The target is a Type VII secretion protein from Helicobacter pylori.

Target sequence: MSRVQMDTEEVREFVGHLERFKELLREEVNSLSNHFHNLESWRDARRDKFSEVLDNLKSTFNEFDEAAQEQIAWLKERIRVLEEDY

Starting binder: EEEEEEEEELIEELEELLEEVEALIEILSEGKRIIVEAMIKAPESLDESMLRVLGEIERWLAQMGEPLREKAAFLRRVLEEIREGQ

This is the structural model for those sequences.
Amino acid sequence: MSRVQMDTEEVREFVGHLERFKELLREEVNSLSNHFHNLESWRDARRDKFSEVLDNLKSTFNEFDEAAQEQIAWLKERIRVLEEDY
Amino acid sequence: EEEEEEEEELIEELEELLEEVEALIEILSEGKRIIVEAMIKAPESLDESMLRVLGEIERWLAQMGEPLREKAAFLRRVLEEIREGQ
């Protein structure tokens, strides 16, 4: 009866873990950004260099977040089709 | 005197910032472990397209991890310079 070549429930659980992981990562990136911006006592050129690095991190995270969301959506749709299409 | 107190406060704040960067690195490592576990535990449960998608997500996580490790090293260097220049 079950002709499922893969265990879609295991993949579904994995996708859920990825979603939670992505949200935790977002929260930590935001926390780091807020902490850095509240750090007023650091006022030398090295702070400016770190600011550039932090801006790059936020940009990289936004790219990851968008790409990962697309992949997660694709995985969910693939699971839905496999569970229904047969 | 006041400069020493401000420098000690800066050191403490940078150490906290470094801890947050290191926490992000650990979170990324956990995300990689989740992906690797799925691919090892249930290889027959994942079709070729899903494996490719998981590999892409892992690649994006690695792209975030490399700059974060460089940022942690940068913060450690800044802390070292402040302590040496006291």
């Amino acid at each position: 009866m079950s002709r499922v070549q893969m265990d879609t429930e295991e993949v579904r659980e994995f996708v859920g873990h990825l979603e939670r992981f992505k949200e935790l990562l977002r929260e930590e990136v935001n926390s780091l950004s807020n902490h850095f911006h509240n750090l007023e006592s650091w006022r030398d050129a090295r702070r400016d260099k770190f600011s550039e690095v932090l801006d790059n991190l936020k940009s990289t995270f936004n790219e990851f977040d968008e790409a990962a969301q697309e992949q997660i959506a694709w995985l969910k749709e693939r699971i839905r089709v496999l569970e229904e299409d047969y | 005197e006041e400069e020493e107190e401000e420098e000690e406060e800066l050191i403490e704040e940078l150490e906290e910032l470094l801890e947050e960067v290191e926490a992000l690195i650990e979170i990324l490592s956990e995300g990689k472990r989740i992906i690797v576990e799925a691919m090892i535990k249930a290889p027959e449960s994942l079709d070729e397209s899903m494996l490719r998608v998981l590999g892409e997500i892992e690649r994006w996580l690695a792209q975030m991890g490399e700059p974060l490790r460089e940022k942690a090293a940068f913060l450690r260097r800044v802390l070292e310079e402040i302590r040496e220049g006291q």

All structures and binding effects described here are computed predictions, and none has been measured.

Would L14N+I57V+F74L+L75Y disrupt the starting binder's hold on the target?

Prediction: Yes, binding is disrupted. In the starting design, our reference, binder Leu14 and Leu75 lie against target Trp42, Ile57 against target Phe64, and Phe74 against target Arg46. The variant cannot be placed reliably, so its contacts are unknown. Adding polar groups beside a tryptophan while trimming two other hydrophobic side chains may be the cost.

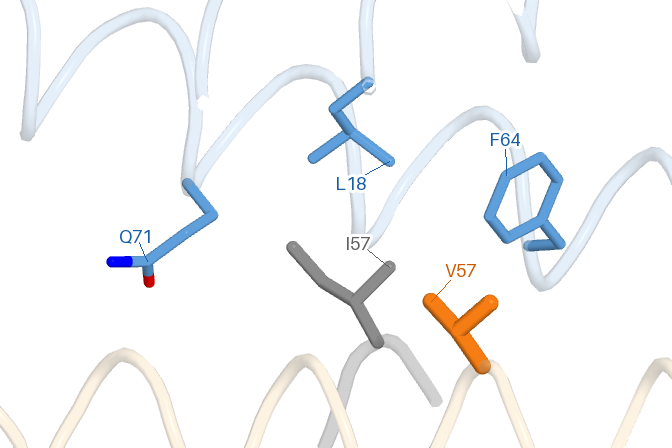
Binder swap I57V near target Leu18, Phe64 and Gln71, with the old side chain gray, the new one orange and target residues blue. Here and below, any dashes link polar atoms that lie close in one sampled model; the text counts only contacts that most of the models share.

Should I expect L24A+E56R+L75M+V78K to boost binding?

Prediction: No, expect a decline. In the reference's first helix, Leu24 covers target Leu25, Glu28 and Val29, a span too wide for alanine. In its second helix, Val78 meets target Trp42 and Arg46, where lysine could face charge repulsion. Both explanations are guesses, since the variant has no dependable pose.

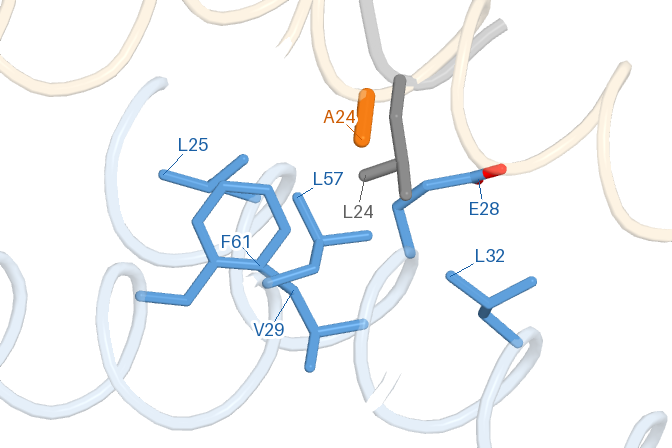
L24A beside target Leu25, Glu28, Val29 and Leu32.

Suppose L24Y+I35M+A38E+A42R were introduced. What would happen to binding?

Prediction: It would probably weaken. Tyrosine may crowd the space that binder Leu24 fills, and glutamate brings a charge to where binder Ala38 touches the nonpolar ring of target Phe14. The other two positions only graze the target in the reference. No convincing complex emerges to tell these effects apart.

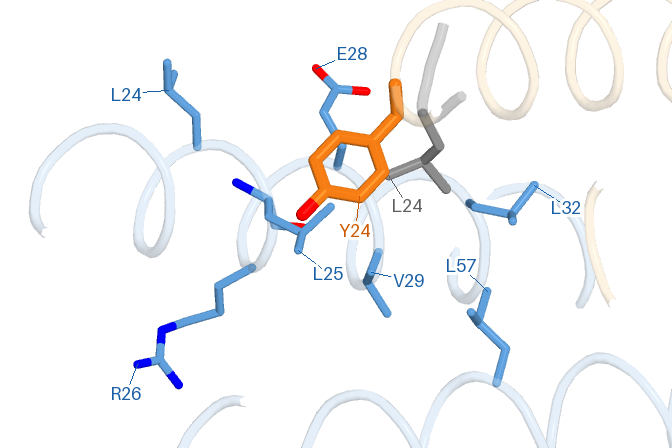
L24Y, with the variant laid onto the earlier pose, near target Leu25, Glu28 and Val29.

Would V21I+L24F+L46I+L75K disrupt binding?

Prediction: Yes, it weakens, and the variant's position is uncertain. Three swaps keep hydrophobic character but change shape. The fourth puts lysine where binder Leu75 nestles against target Trp42 and Phe50. Burying a charge strips away its water, which makes L75K a plausible suspect.

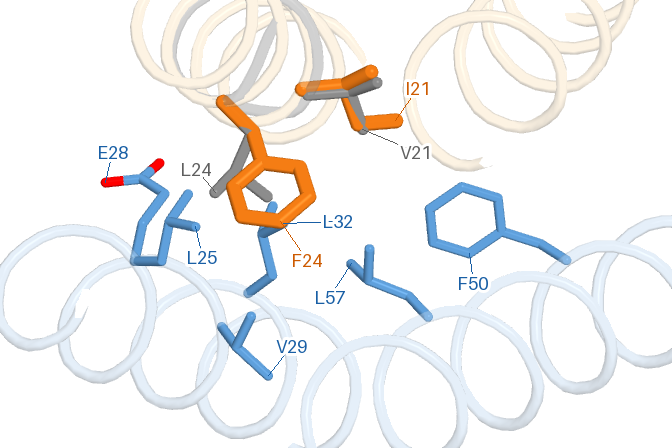
L24F and V21I among target Leu25, Val29, Leu32 and Phe50.

Should I expect S45T+V53N+W60R+E81S to boost binding?

Prediction: No, a drop is likely. Serine cannot keep binder Glu81's salt bridge to target Arg46, and asparagine makes the contact of binder Val53 with target Gln71 more polar. Binder Ser45 lies by target Asp7, and Trp60 by target Phe64 and Ala67. Without a trustworthy pose, no single swap can be blamed.

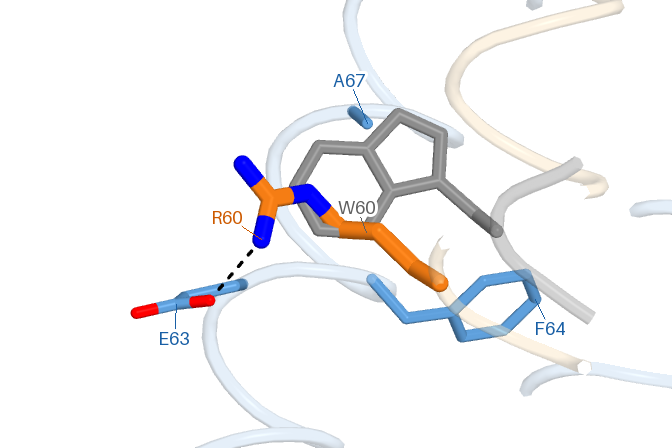
W60R beside target Glu63, Phe64 and Ala67.

Suppose the binder carried E13D+L17I+L24Q+E44I. How would it fare?

Prediction: Binding would probably weaken, with no clear pose. Binder Leu17 sits among target Leu32, His35, Phe36 and Phe50, and isoleucine, which branches nearer the backbone, may fit there less well. Aspartate shortens the reach of binder Glu13, which hydrogen-bonds to target His35, while glutamine makes position 24 polar.

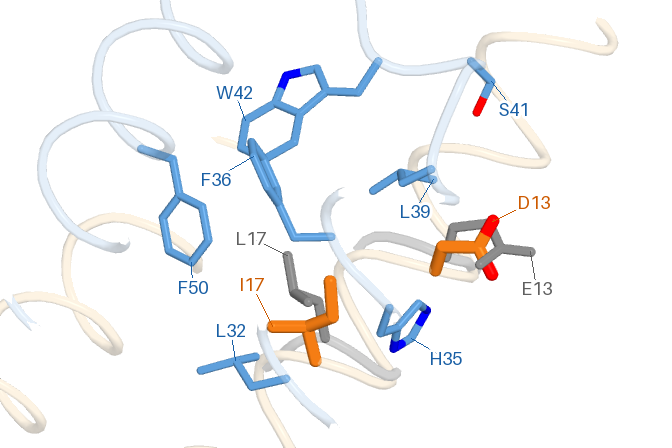
L17I and E13D, with the variant laid onto the earlier pose, near target His35, Phe36 and Leu39.

Would L17I+V21A+V53Y+I82T disrupt binding?

Prediction: Yes, binding suffers. Binder Leu17 and Val21 share target Leu32, so reshaping one and shrinking the other could loosen that patch. Tyrosine also adds considerable bulk opposite target Gln71. The model leaves the variant's placement unresolved, so neither idea can be checked.

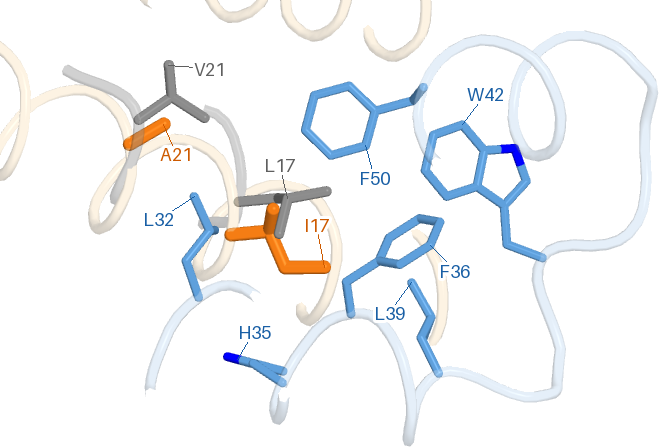
L17I and V21A near target Leu32, His35, Phe36 and Phe50.

Should I expect L28Q+V53I+L61A+L75M to boost binding?

Prediction: No, expect a decline. Binder Leu28 and Leu61 cover target Leu25 and Phe21 respectively, neighbors on one helical face. A polar glutamine and a tiny alanine probably leave that greasy surface poorly covered. The other swaps are milder, and the variant yields no reliable complex.

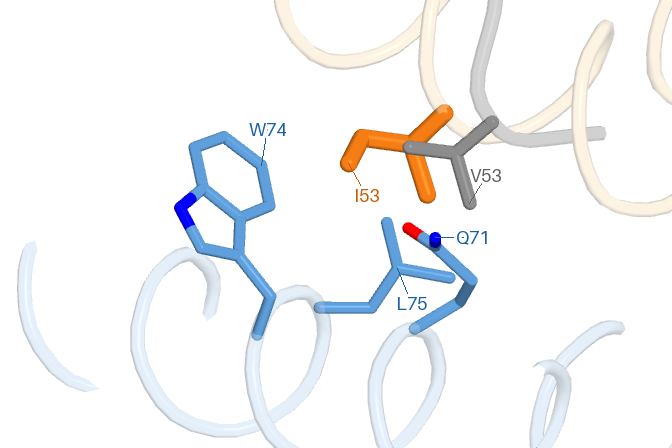
V53I beside target Gln71, Trp74 and Leu75.

Suppose L17S+F74Y+V78I+E81S were introduced. What would happen to binding?

Prediction: It would likely fall, and the pose is uncertain. Serine is too small and polar to replace the hydrophobic packing of binder Leu17. The remaining swaps alter binder Phe74, Val78 and Glu81, which all meet target Arg46, and remove the charge that pairs with it. Either site could account for the loss.

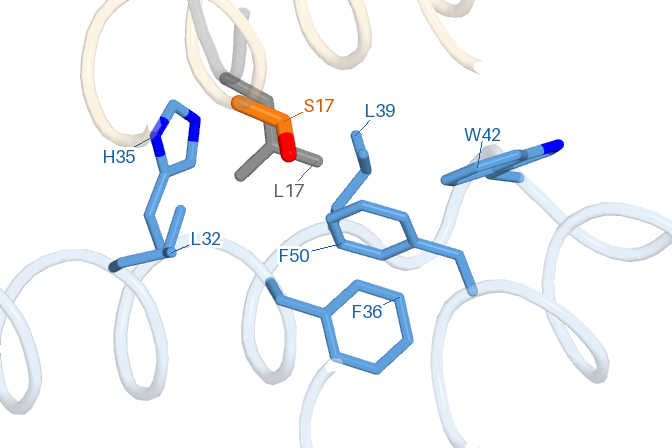
L17S, with the variant laid onto the earlier pose, near target Leu32, His35, Phe36 and Phe50.

Would L24H+L28V+S49W+F74V disrupt binding?

Prediction: Yes, binding is disrupted. Both binder leucines touch target Leu25, which would now face a more polar histidine and a shorter valine. Tryptophan greatly enlarges the side chain beside target Trp74, and valine removes the ring beside target Arg46. No secure placement shows which matters.

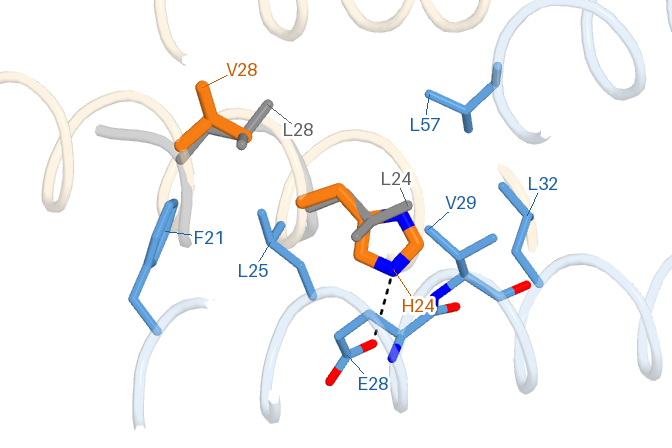
L24H and L28V near target Phe21, Leu25, Glu28 and Val29.

Should I expect I34V+A38V+F74Y+L75M to boost binding?

Prediction: No, it is expected to weaken. These are modest changes at two aromatic patches: binder positions 34 and 38 meet target Phe14, and 75 meets target Trp42 and Phe50. The variant has no credible pose, and the reference's contacts do not explain the decline.

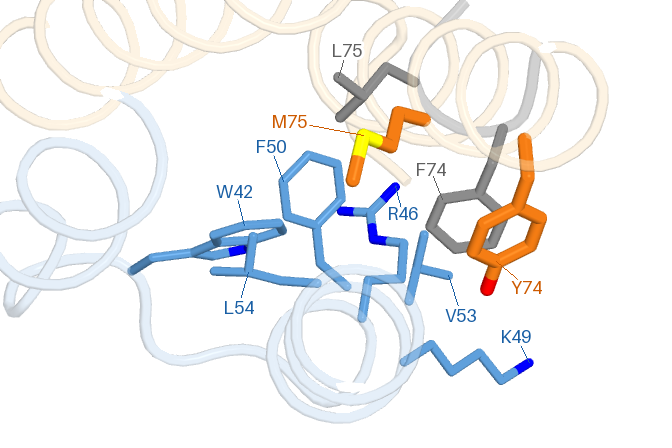
F74Y and L75M near target Trp42, Arg46, Lys49 and Phe50.

Suppose E44D+S45T+W60R+K71Q were introduced. What would happen to binding?

Prediction: It would likely improve greatly, and this variant becomes the reference. In the binder's loop, Glu44 has no lasting contact, whereas Asp44 forms a salt bridge with target Arg3. Its backbone also hydrogen-bonds to target Asp7, despite their like charges. Thr45 adds a hydrogen bond to that aspartate's backbone and touches target Thr8.

In the second helix, Gln71 keeps lysine's packing on target Phe50 and Val53, sheds the charge, and hydrogen-bonds to the Phe50 backbone. Arg60 retains tryptophan's contacts. Better anchoring of the loop and helix may explain the gain, but S45T and W60R also appear in an earlier losing variant, so the credit belongs to the combination.

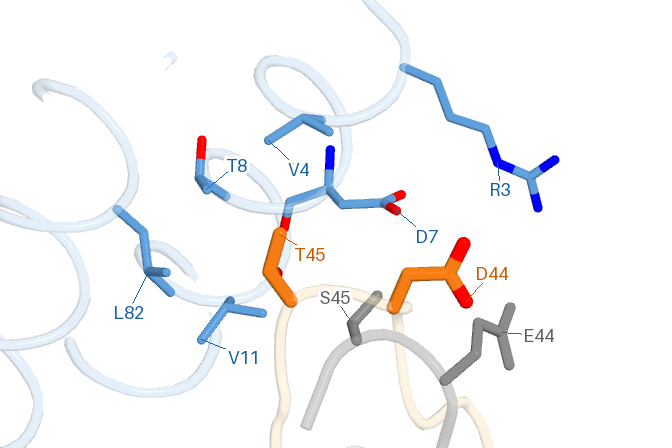
S45T and E44D, with the old binder laid onto the new pose, near target Arg3, Asp7 and Thr8.

Would G31I+A38F+P43Y+R60H disrupt binding?

Prediction: Yes, it weakens. Binder Ile31 gains packing on target Phe21, and Phe38 spreads across target Glu10, Val11 and Phe14. However, Tyr43 gives up the contacts that proline makes with target Asp7, Glu10 and Val11, and His60 loses target Ala67. Removing a rigid proline may unsettle the loop enough to outweigh the gains.

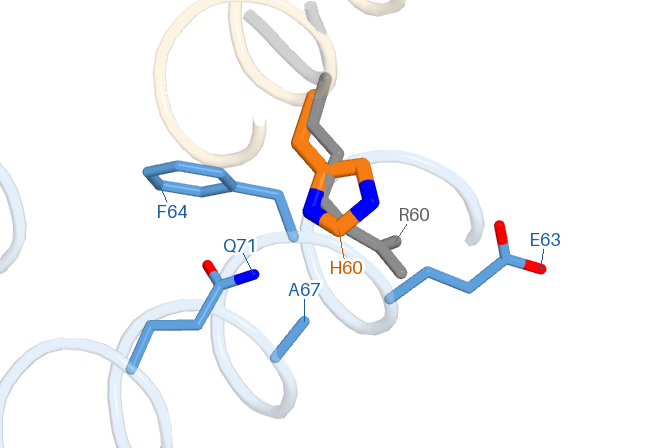
R60H beside target Glu63, Phe64 and Ala67.

Should I expect E13D+E56D+L61F+L68M to boost binding?

Prediction: No, expect a steep decline. Each swap keeps its chemical class, yet the variant can no longer be placed with confidence. Binder Leu61 fits between target Phe21 and Phe64, where another ring may be too bulky. Methionine also changes the shape presented to target Leu57, so the cause remains open.

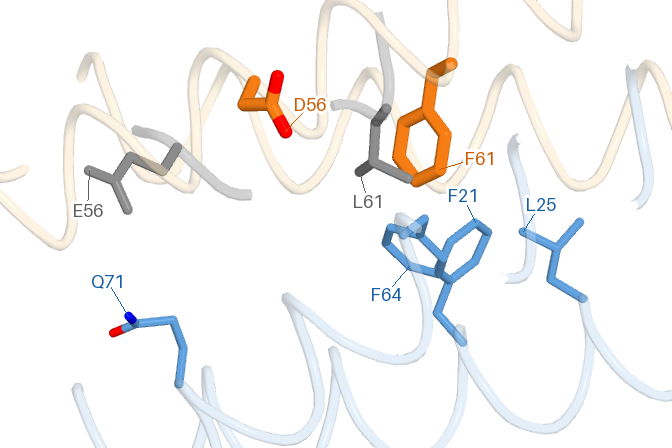
L61F and E56D near target Phe21, Leu25, Phe64 and Gln71.

Suppose the reference took on E13R+E20R+I34V+R60M. What would happen?

Prediction: Binding would probably weaken sharply. Binder Arg20 gains a salt bridge to target Glu28 but loses glutamate's hydrogen bond to target His35. Val34 shifts from target His17 and Leu18 to Phe14, which binder Glu37 and Lys41 release. Arg13 and Met60 keep their predecessors' partners. A new salt bridge evidently does not guarantee a better design.

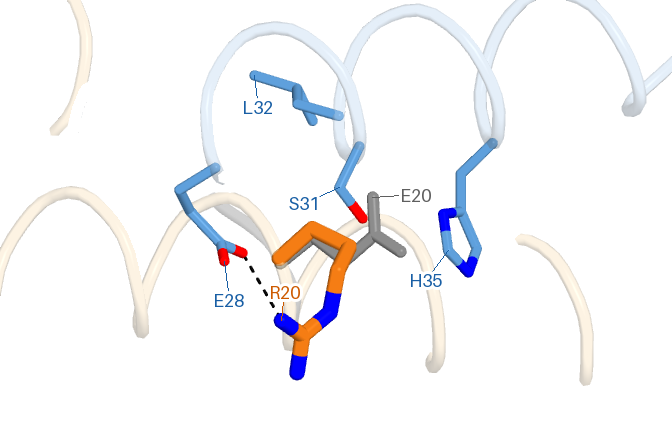
E20R among target Glu28, Ser31, Leu32 and His35.

Would E20P+L24F+G31A+L54F disrupt binding?

Prediction: Yes, severely. Binder Phe24 reaches target Leu25 and Leu57, Ala31 meets target Phe21, and Phe54 rests on target Phe14 and Leu75. Yet Pro20 forfeits the hydrogen bond to target His35 and, lacking a backbone NH, may distort the first helix. That could outweigh the added packing.

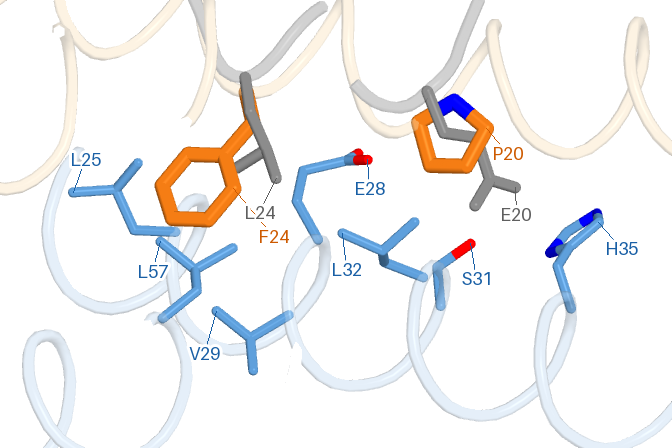
L24F and E20P near target Leu25, Glu28, Leu32 and His35.

Should I expect A38F+L68V+Q71N+V78S to boost binding?

Prediction: Yes, a boost is likely, and this variant becomes the reference. Where alanine touches only target Phe14, binder Phe38 also covers target Glu10 and Val11. The shorter Asn71 moves its hydrogen bond to the backbone of target Val53 and adds contact with target Leu57, which Val68 still touches. Ser78 largely withdraws from target Trp42 and Arg46.

Phe38 makes the same contacts in the losing variant that lacks binder Pro43, so its value may depend on the accompanying swaps.

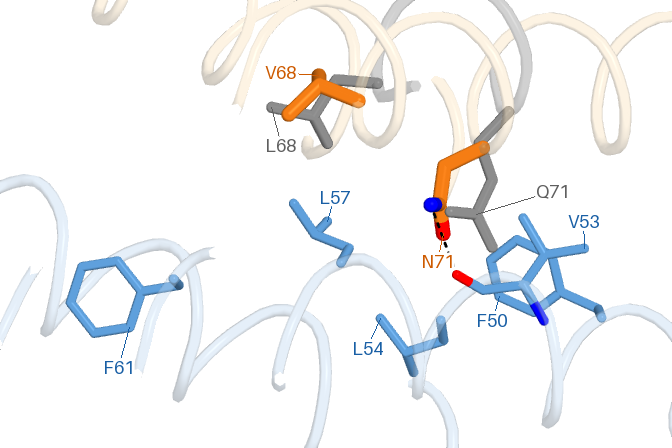
Q71N and L68V near target Phe50, Val53 and Leu57.

Suppose F38Y+D47E+R60F+F74L were introduced. What would happen to binding?

Prediction: It would probably weaken. Binder Tyr38 hydrogen-bonds to target Glu13 but leaves target Glu10 and Val11. In the loop, Glu47 loses aspartate's salt bridge to target Arg78, suggesting that length matters as well as charge. Phe60 broadens its packing and Leu74 keeps the same partners, which points toward the first two swaps without isolating either.

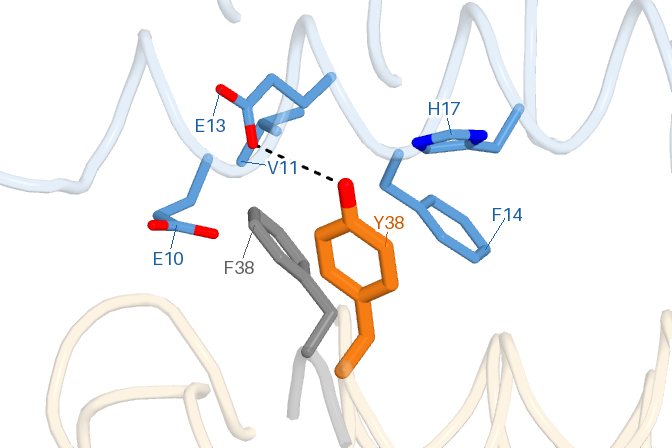
F38Y among target Glu10, Val11, Glu13, Phe14 and His17.

Would E13S+E16V+L46A+V68L disrupt binding?

Prediction: No, binding looks essentially undisturbed, and the reference stays. Binder Ser13 loses the hydrogen bond to target His35, while Val16 gains packing there. Ala46 only brushes target Val11, and Leu68 meets target Leu57 just as valine does. These positions may be tolerant, or the changes may cancel.

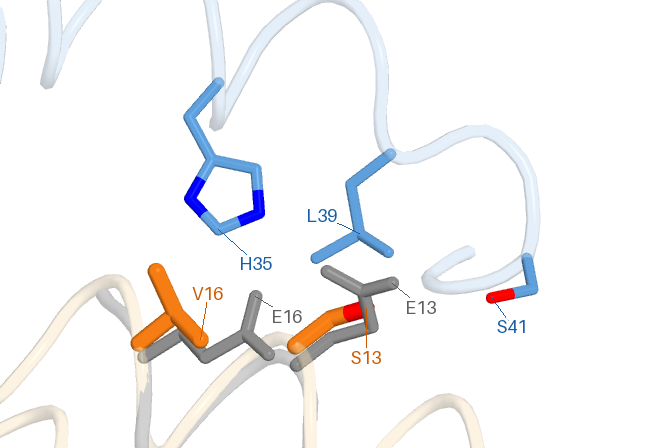
E13S and E16V near target His35, Leu39 and Ser41.

The best design overall carries E44D+S45T+W60R+K71Q followed by A38F+L68V+Q71N+V78S. It is predicted to bind far better than the start, with a confidently modelled interface.

Final binder: EEEEEEEEELIEELEELLEEVEALIEILSEGKRIIVEFMIKAPDTLDESMLRVLGEIERRLAQMGEPVRENAAFLRRSLEEIREGQ

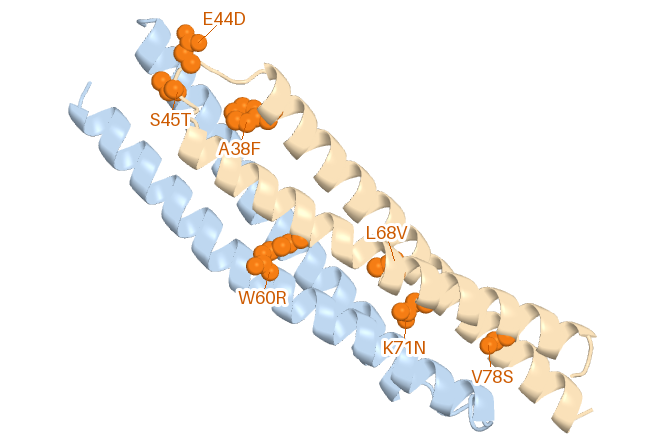
The final complex, with the target pale blue, the binder pale orange and side chains that differ from the start as orange spheres.

What does this target want? Since swaps always come in groups, the lessons for single positions are inferences. The predictions favor two helices presenting well-fitted hydrophobic side chains. On the binder, that means leucines at 14 and 75 against target Trp42, Leu17 against target His35 and Phe36, Leu24 against target Val29, and Leu61 between target Phe21 and Phe64. Every variant that replaces one of these fares worse, even when the new residue is also hydrophobic. The best design also has phenylalanine at 38, over target Val11 and Phe14, and at 74, beside target Arg46 and Phe50.

The predictions also favor precisely placed polar groups: binder Glu20 at target His35, Asp47 at target Arg78, Glu81 at target Arg46, and a neutral amide at 71 that reaches the target's backbone. In the loop, they favor Pro43, Asp44 and Thr45 around target Asp7, although the salt bridge to target Arg3 does not persist in the final model.

They weigh against polar or oversized replacements for the key leucines, proline within the first helix, and trading established hydrogen bonds or salt bridges for extra contact elsewhere.